Q: A tyrosine near the end of a helix marks this site on NrdR, a transcriptional repressor from a Gemmatimonadota bacterium.

The target sequence is: MRCPDCDATLNRVVDTRETRAGRAVRRRRECKICGGRFTTYEHIEDRALLVIKNDGTTEKFDRTKILHSMMVACTKRSVSQDKIELAADNIEDELTRSLTAEIEASKLGDMVMTVLASLDRVAYVRFASVYRNFKDIGEFQDILSDLDAKEQKTLIAENQEILPL

The starting minibinder is: MDILDGLEEKLYENGDEYFELYKEDPFKAMEPGVSLIDYVLEVYEELGKEVAANIMVFAFQPEMPTPEEIREKLAELKKLAEELKQ

Predicted complex (target, then binder):
């Protein structure tokens, strides 16, 4: 594995995460020559997962597209890149455990919304609003009501940490 | 109420791009879509969830509304916002 900064092959693994039920591995590496850090991804080549789009056509599952859409939803939010990448890994893990060769695009969107809800409520609202194209005012009102409840709990916790006892 | 006057500009900035990308792939529509929803969230913060939800449904319809439809919607939204102040 060549360092992208200095082309040296001497490096060490500083972090390892398994995805896709152990069929893929993401590793953070550090070059022993220049100290540069980079990420590598290894996987079993023959896994094919197809996404069935709403028009009936299919395309290959693309982790990079999913990750990018989640990053856009998290723009200007206090959510680390590492947490967003872990969320994408969790989606891949769930897909692998289901043992399906195909998934509907709507189901994939539901999985992303579930993970975003645990990361950041505003990112969840952004993604769900864009992806679902809501047709019902009540659905959107329900989502906004959940946002209010979450923000109230966050404010209480912050005040307890800031105020002296 | 001044925030509602921005509705038409937001629709023209993002509407056509959002719907063209959405037809291809909803994941690709995320950037223009988030720009539009951020405006809706600003309305939510100032005028409450009922006004914001009404804008959301109007703004994310399949076809770009006409200037007349936008004017009529703005009048409806301003009336709704006044009624909710009680």
């Amino acid at each position: 594995m060549r360092c992208p900064d200095c082309d040296a092959t001497l490096n060490r693994v500083v972090d390892t995460r398994e995805t896709r039920a152990g069929r893929a591995v993401r590793r953070r590496r550090e070059c022993k020559i220049c100290g540069g850090r980079f990420t590598t991804y290894e996987h079993i080549e023959d896994r094919a997962l197809l996404v069935i789009k709403n028009d009936g056509t299919t395309e290959k599952f693309d982790r990079t597209k999913i990750l990018h859409s989640m990053m856009v939803a998290c723009t200007k939010r206090s959510v680390s890149q590492d947490k967003i990448e872990l969320a994408a890994d969790n989606i891949e893990d769930e897909l692998t455990r289901s043992l399906t060769a195909e998934i509907e695009a709507s189901k994939l969107g539901d999985m992303v919304m579930t993970v975003l809800a645990s990361l950041d409520r505003v990112a969840y609202v952004r993604f769900a609003s864009v992806y679902r194209n809501f047709k019902d005012i009540g659905e959107f009102q329900d989502i906004l009501s959940d946002l209010d409840a979450k923000e109230q709990k966050t404010l209480i916790a912050e005040n307890q940490e800031i105020l002296p006892l | 109420m001044d925030i509602l006057d921005g509705l038409e500009e937001k629709l023209y900035e993002n509407g056509d791009e959002y719907f063209e990308l959405y037809k291809e792939d909803p994941f690709k529509a995320m950037e223009p879509g988030v720009s539009l929803i951020d405006y809706v969230l600003e309305v939510y913060e100032e005028l409450g969830k009922e006004v914001a939800a009404n804008i959301m449904v109007f703004a994310f319809q399949p076809e770009m509304p006409t200037p007349e439809e936008i004017r009529e919607k703005l009048a409806e939204l301003k009336k709704l916002a006044e009624e909710l102040k009680q």

How do they meet?

A: The binder's first helix reaches that tyrosine, the target's Tyr131. Its second lies along target helices, and its third covers the target's Phe134 and Phe140. All structures and outcomes here are computed predictions, judged at the interface, rather than measurements. Each candidate is built on and compared with the incumbent, the best design so far.

Q: What does Y22W+G33D+E50S do?

A: It is expected to be a much weaker binder, with no reliable placement on the target. The binder's Tyr22 ordinarily hydrogen-bonds to the backbone of the target's Tyr131, while its Gly33 and Glu50 graze the target's Val130 and Gln141. Losing the hydroxyl or putting a charge beside valine could hurt, but the substitutions cannot be separated.

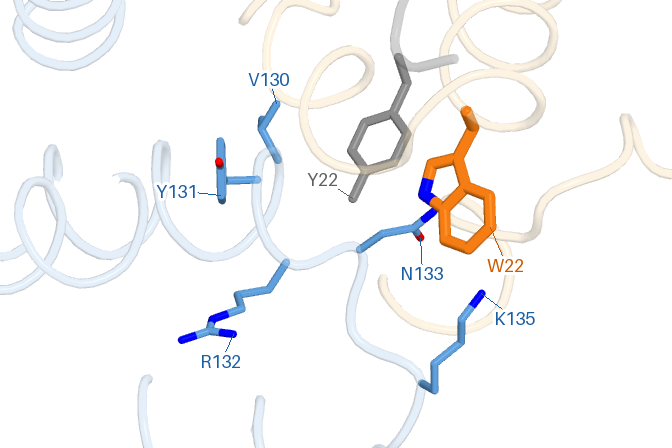
Y22W overlaid on the incumbent's pose near the target's Val130, Tyr131 and Asn133, with the old side chain gray, the new orange and target residues blue. Here and below, any dashes link polar atoms that lie close in one sampled model; some don't hold up in repeat predictions, and the text doesn't count them.

Q: And M56Y, in the third helix?

A: This candidate is predicted to bind far more tightly and becomes the incumbent. Methionine rests against the target's Ser129, Phe134 and Phe140. Tyrosine keeps those contacts and adds hydrogen bonds to the backbone of Ser129 and Phe134. Its ring probably suits the aromatic neighbours while its hydroxyl anchors it.

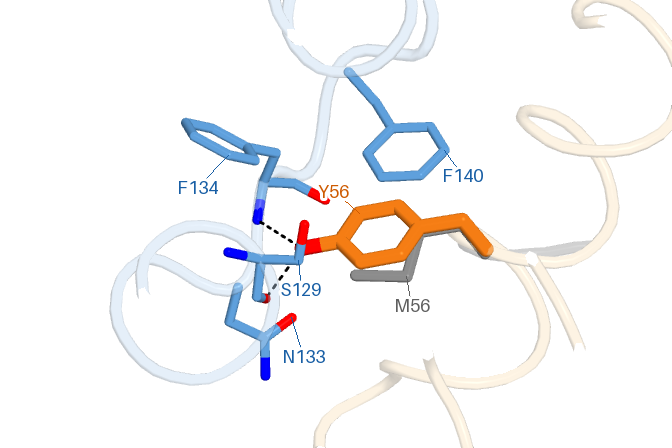
M56Y with the target's Ser129, Phe134 and Phe140.

Q: What about Y22Q+F27D+P62W?

A: It underperforms in silico. The binder's Phe27 normally nestles among the target's Ile66, Leu108, Val112, Phe127 and Tyr131. Aspartate abandons that hydrophobic pocket, forming a salt bridge with the target's Lys65 but approaching the like-charged Glu59. The binder's Gln22 loses tyrosine's hydrogen bond and packing, and its Trp62 leans on the target's Lys135. The new contacts apparently cannot repay the losses.

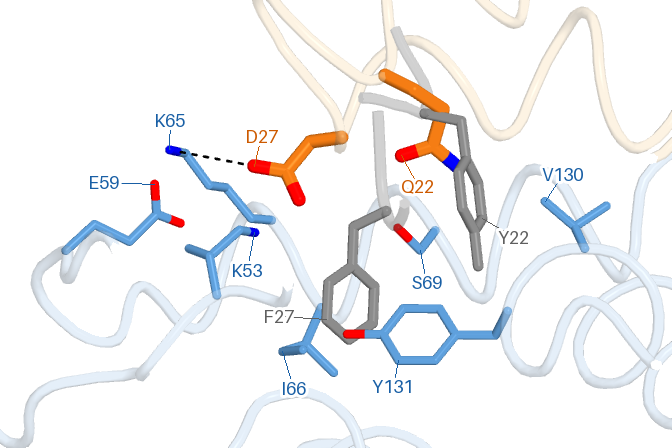
F27D and Y22Q with the target's Glu59, Lys65, Ile66 and Tyr131.

Q: How does D25I+E31L+Q61L fare?

A: Much weaker binding is predicted, in a different pose. The binder's Asp25, in a loop, gives up its salt bridge to the target's Lys65, and the isoleucine lands on the target's Val130. The binder's Leu31 extends glutamate's contact with the target's Val72 to Arg126 and Val130, while its Leu61 loses a faint touch on Lys135. The salt bridge may help orient the binder, though it is never removed alone.

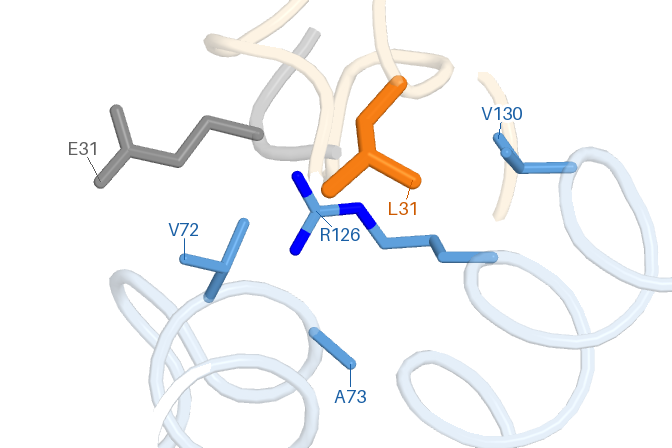
E31L near the target's Val72, Arg126 and Val130, with the old binder overlaid on the new pose.

Q: What comes of V40M?

A: Predicted binding is essentially unchanged, so the incumbent stays. Valine sits against the target's Phe140, which the longer methionine only brushes. The binder's Phe60 gains contacts with the target's Asn133 and Lys135, perhaps compensating.

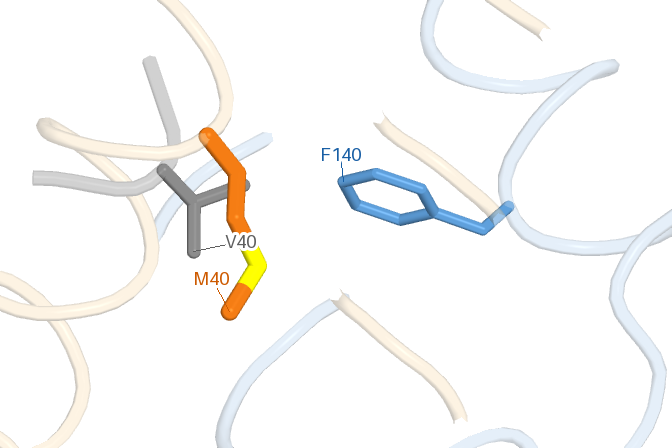
V40M beside the target's Phe140.

Q: And E17K+F19I+K28L?

A: This one outperforms in silico and takes over as incumbent, carrying Tyr56 along. Binder positions 17 and 19, in the first helix, make no lasting target contact before or after. At 28, leucine lies against the target's Lys65 just as lysine does. Removing a positive charge there might ease repulsion, but the contacts do not establish which substitution helps.

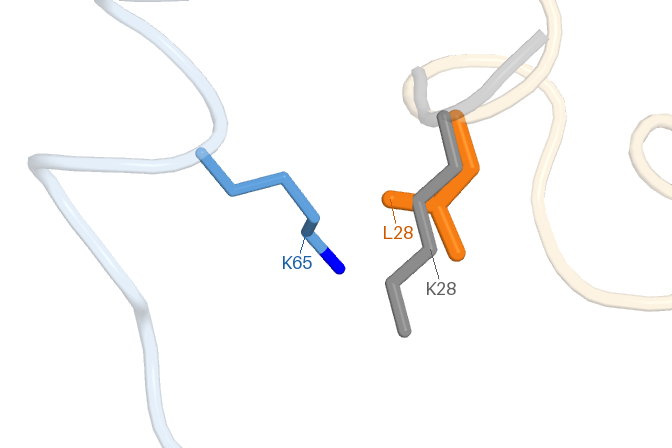
K28L beside the target's Lys65.

Q: What happens with E45V+V57D+P62Q?

A: It is expected to bind about as well, and is not kept. Unlike glutamate, the binder's Val45 reaches Gln152, Leu155 and Ile156 near the target's C-terminus. Its Asp57, however, loosens valine's hold on the target's Ile137, and position 62 still skims the target's Lys135. A hydrophobic gain may cancel a hydrophobic loss.

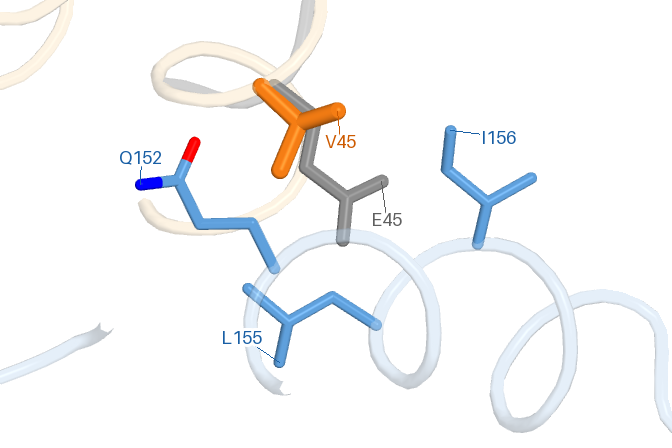
E45V with the target's Gln152, Leu155 and Ile156.

Q: How about L28Y+A29I+F60I?

A: The candidate underperforms badly in silico. The binder's Tyr28 retains contact with the target's Lys65, and its Ile29 presses on Val130, which alanine hardly reaches. Its Ile60 meets the target's Asn133 but loses the backbone hydrogen bond to Lys135. Elsewhere, the binder's Tyr18, Phe27 and Val34 shed contacts while others form, so added bulk may be shifting the helices.

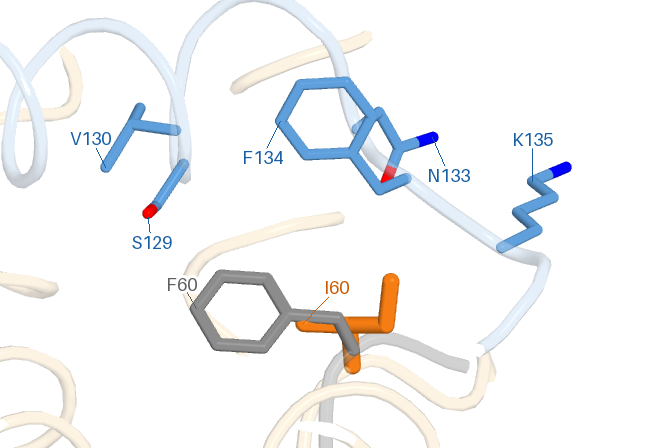
F60I near the target's Asn133, Phe134 and Lys135.

Q: What does G33N do?

A: It is expected to be a far weaker binder. Like glycine, asparagine only grazes the target's Val130, but surrounding contacts rearrange, and the binder's Tyr18 loses its hydrogen bond to the target's Asn133. The contacts do not fully explain so large a drop. This spot in the second helix plausibly has little room for a polar side chain, which also fits the earlier candidate containing G33D.

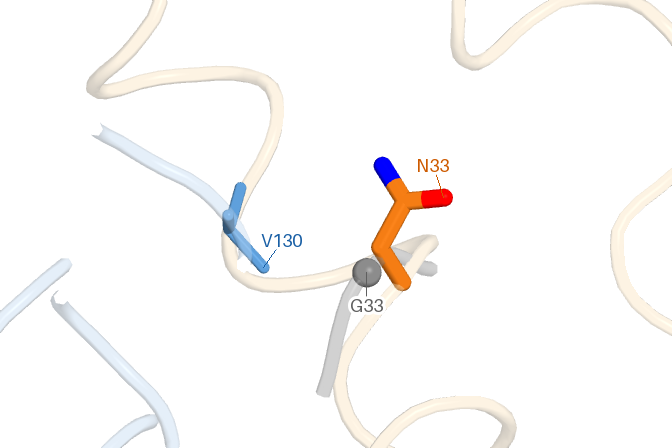
G33N beside the target's Val130.

Q: And Y56L?

A: It is predicted to bind more weakly. Leucine still touches the target's Phe140 but loses both packing and hydrogen bonds with Ser129 and Phe134. Together with methionine's result, this suggests that hydrophobicity alone cannot match tyrosine's reach and hydroxyl.

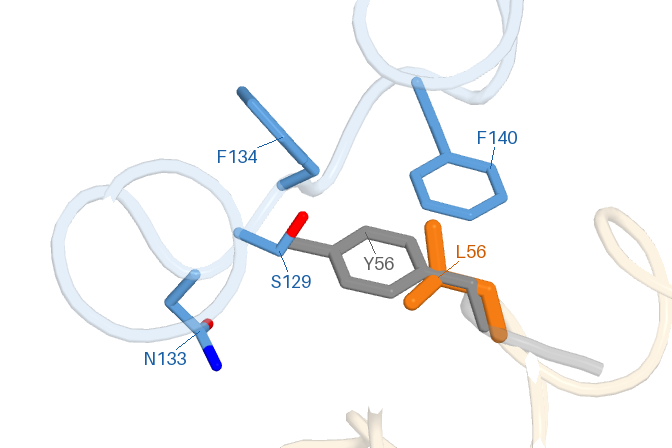
Y56L with the target's Ser129, Phe134 and Phe140.

Q: What about F27Y+L28E+L41D?

A: The prediction is for much weaker binding. The binder's Tyr27 stays at the pocket but loses the target's Leu108 and Val112, perhaps because a hydroxyl suits them poorly. Its Glu28 scarcely reaches the target's Lys65, despite their opposite charges. Its Asp41 replaces a leucine lightly touching the target's Val122, Val125, Leu144 and Leu147, and keeps only Leu144. Each substitution adds polarity and sheds contact, so any could contribute.

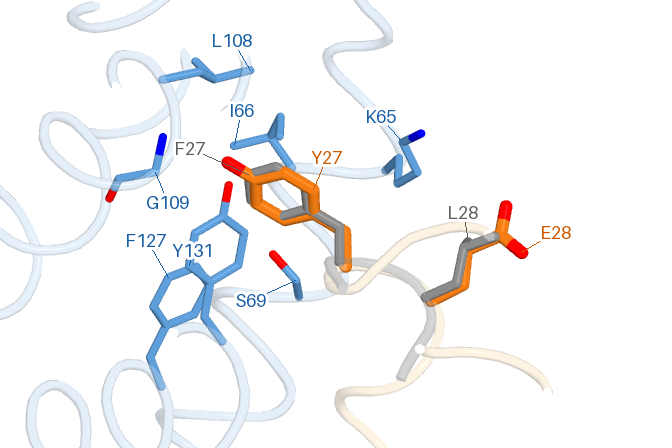
F27Y and L28E with the target's Lys65, Ile66, Leu108 and Phe127.

Q: How does Y44K compare?

A: It draws level in silico, leaving the incumbent in place. Lysine preserves contact with the target's Leu144 and exchanges tyrosine's hydrogen bond to that residue's backbone for a salt bridge with the target's Asp148, apparently an even trade.

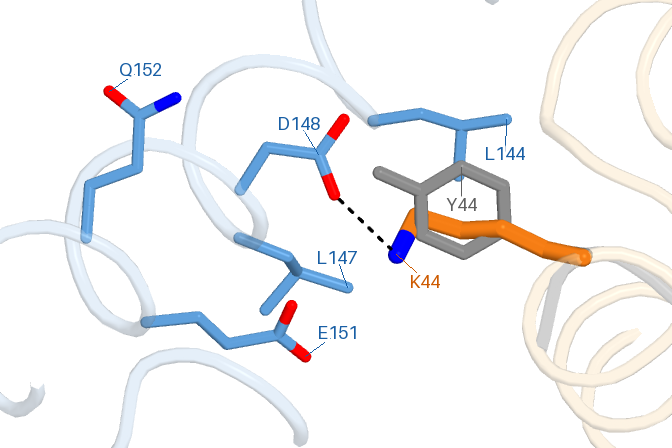
Y44K with the target's Leu144 and Asp148.

Q: And E45D?

A: No real change in binding is expected, and it is not adopted. Neither acid holds a persistent target contact, so shortening the side chain probably matters little.

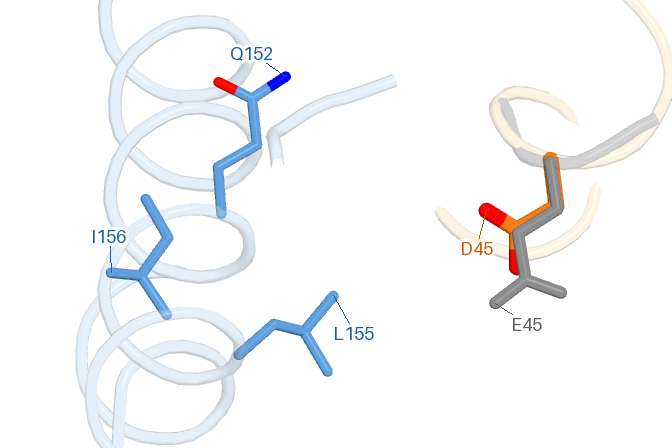
E45D near the target's Gln152, Leu155 and Ile156.

Q: What comes of F27I+I37E+Y56M?

A: This is expected to be a much weaker binder, and its position on the target is uncertain. It removes the ring from the hydrophobic pocket, puts a charge where the binder's Ile37 lies against the target's Arg126 and Ser129, and surrenders the hydrogen bonds of the binder's Tyr56. Reverting to methionine is likely costly, but the other substitutions' shares are unknown.

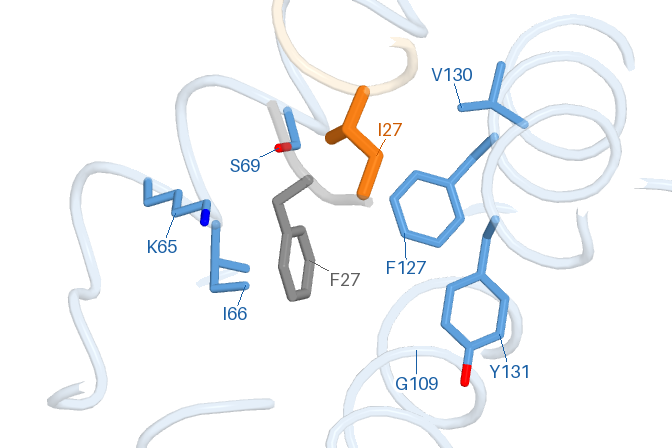
F27I with the target's Ile66, Phe127 and Tyr131.

Q: What about E50Q?

A: It performs about the same in silico, so the incumbent remains. Both side chains merely brush the target's Gln141, suggesting that the charge is dispensable.

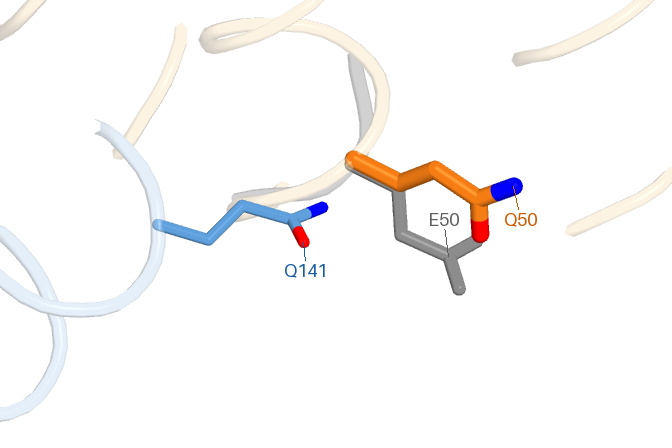
E50Q beside the target's Gln141.

Q: And V34I+D38P+F60Q?

A: It is predicted to bind far more weakly, with no dependable docking arrangement. In the incumbent, the binder's Val34 touches the target's Val72 and Arg126, its Asp38 forms a salt bridge with Arg126, and its Phe60 backbone bonds to Lys135. Proline removes that charge and could distort the second helix, although its effect is not isolated.

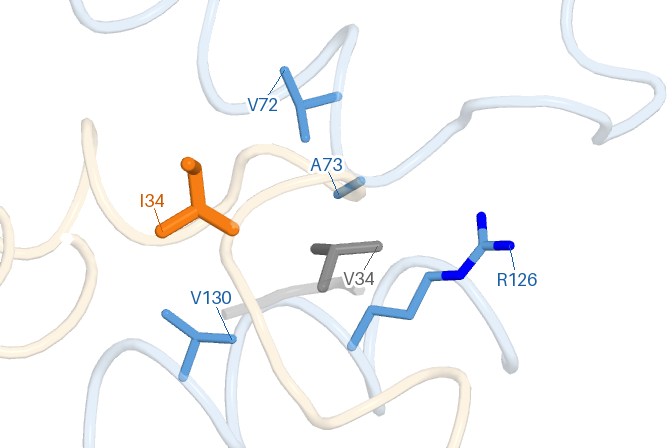
V34I overlaid on the incumbent's pose near the target's Val72, Arg126 and Val130.

Q: Which design comes out best?

A: The one carrying E17K+F19I+K28L+M56Y. It far outperforms the start in silico, with a confidently predicted interface.

Its sequence is: MDILDGLEEKLYENGDKYIELYKEDPFLAMEPGVSLIDYVLEVYEELGKEVAANIYVFAFQPEMPTPEEIREKLAELKKLAEELKQ

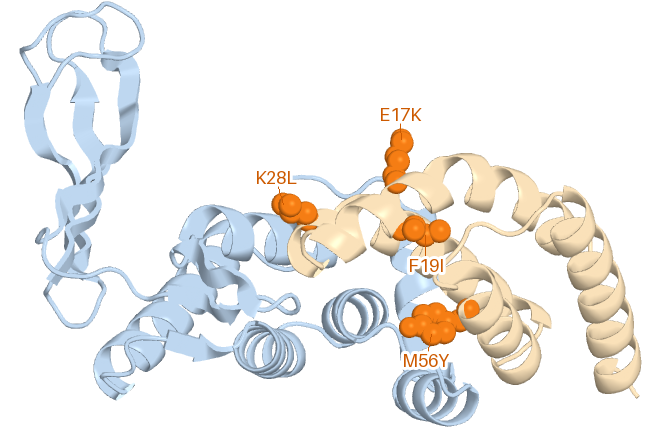
The final complex, with the target pale blue, the binder pale orange and side chains differing from the start as orange spheres.

Q: What does this target want from a binder?

A: The predictions most clearly favor tyrosine at binder position 56, combining aromatic packing with hydrogen bonds to the target's backbone, and glycine rather than asparagine at 33.

With less direct evidence, they favor Phe27 in the hydrophobic pocket, Tyr18 and Tyr22 bonding to the target's backbone at Val130 and Tyr131, and nonpolar side chains at binder positions 30, 34 and 37. The binder's Asp25 and Asp38 pair with the target's Lys65 and Arg126. Binder positions 40, 44, 45 and 50 tolerate the single substitutions tried.

The predictions argue against polar groups on hydrophobic patches, extra bulk near the target's Val130 and proline within the second helix, though these warnings rest mostly on combined substitutions.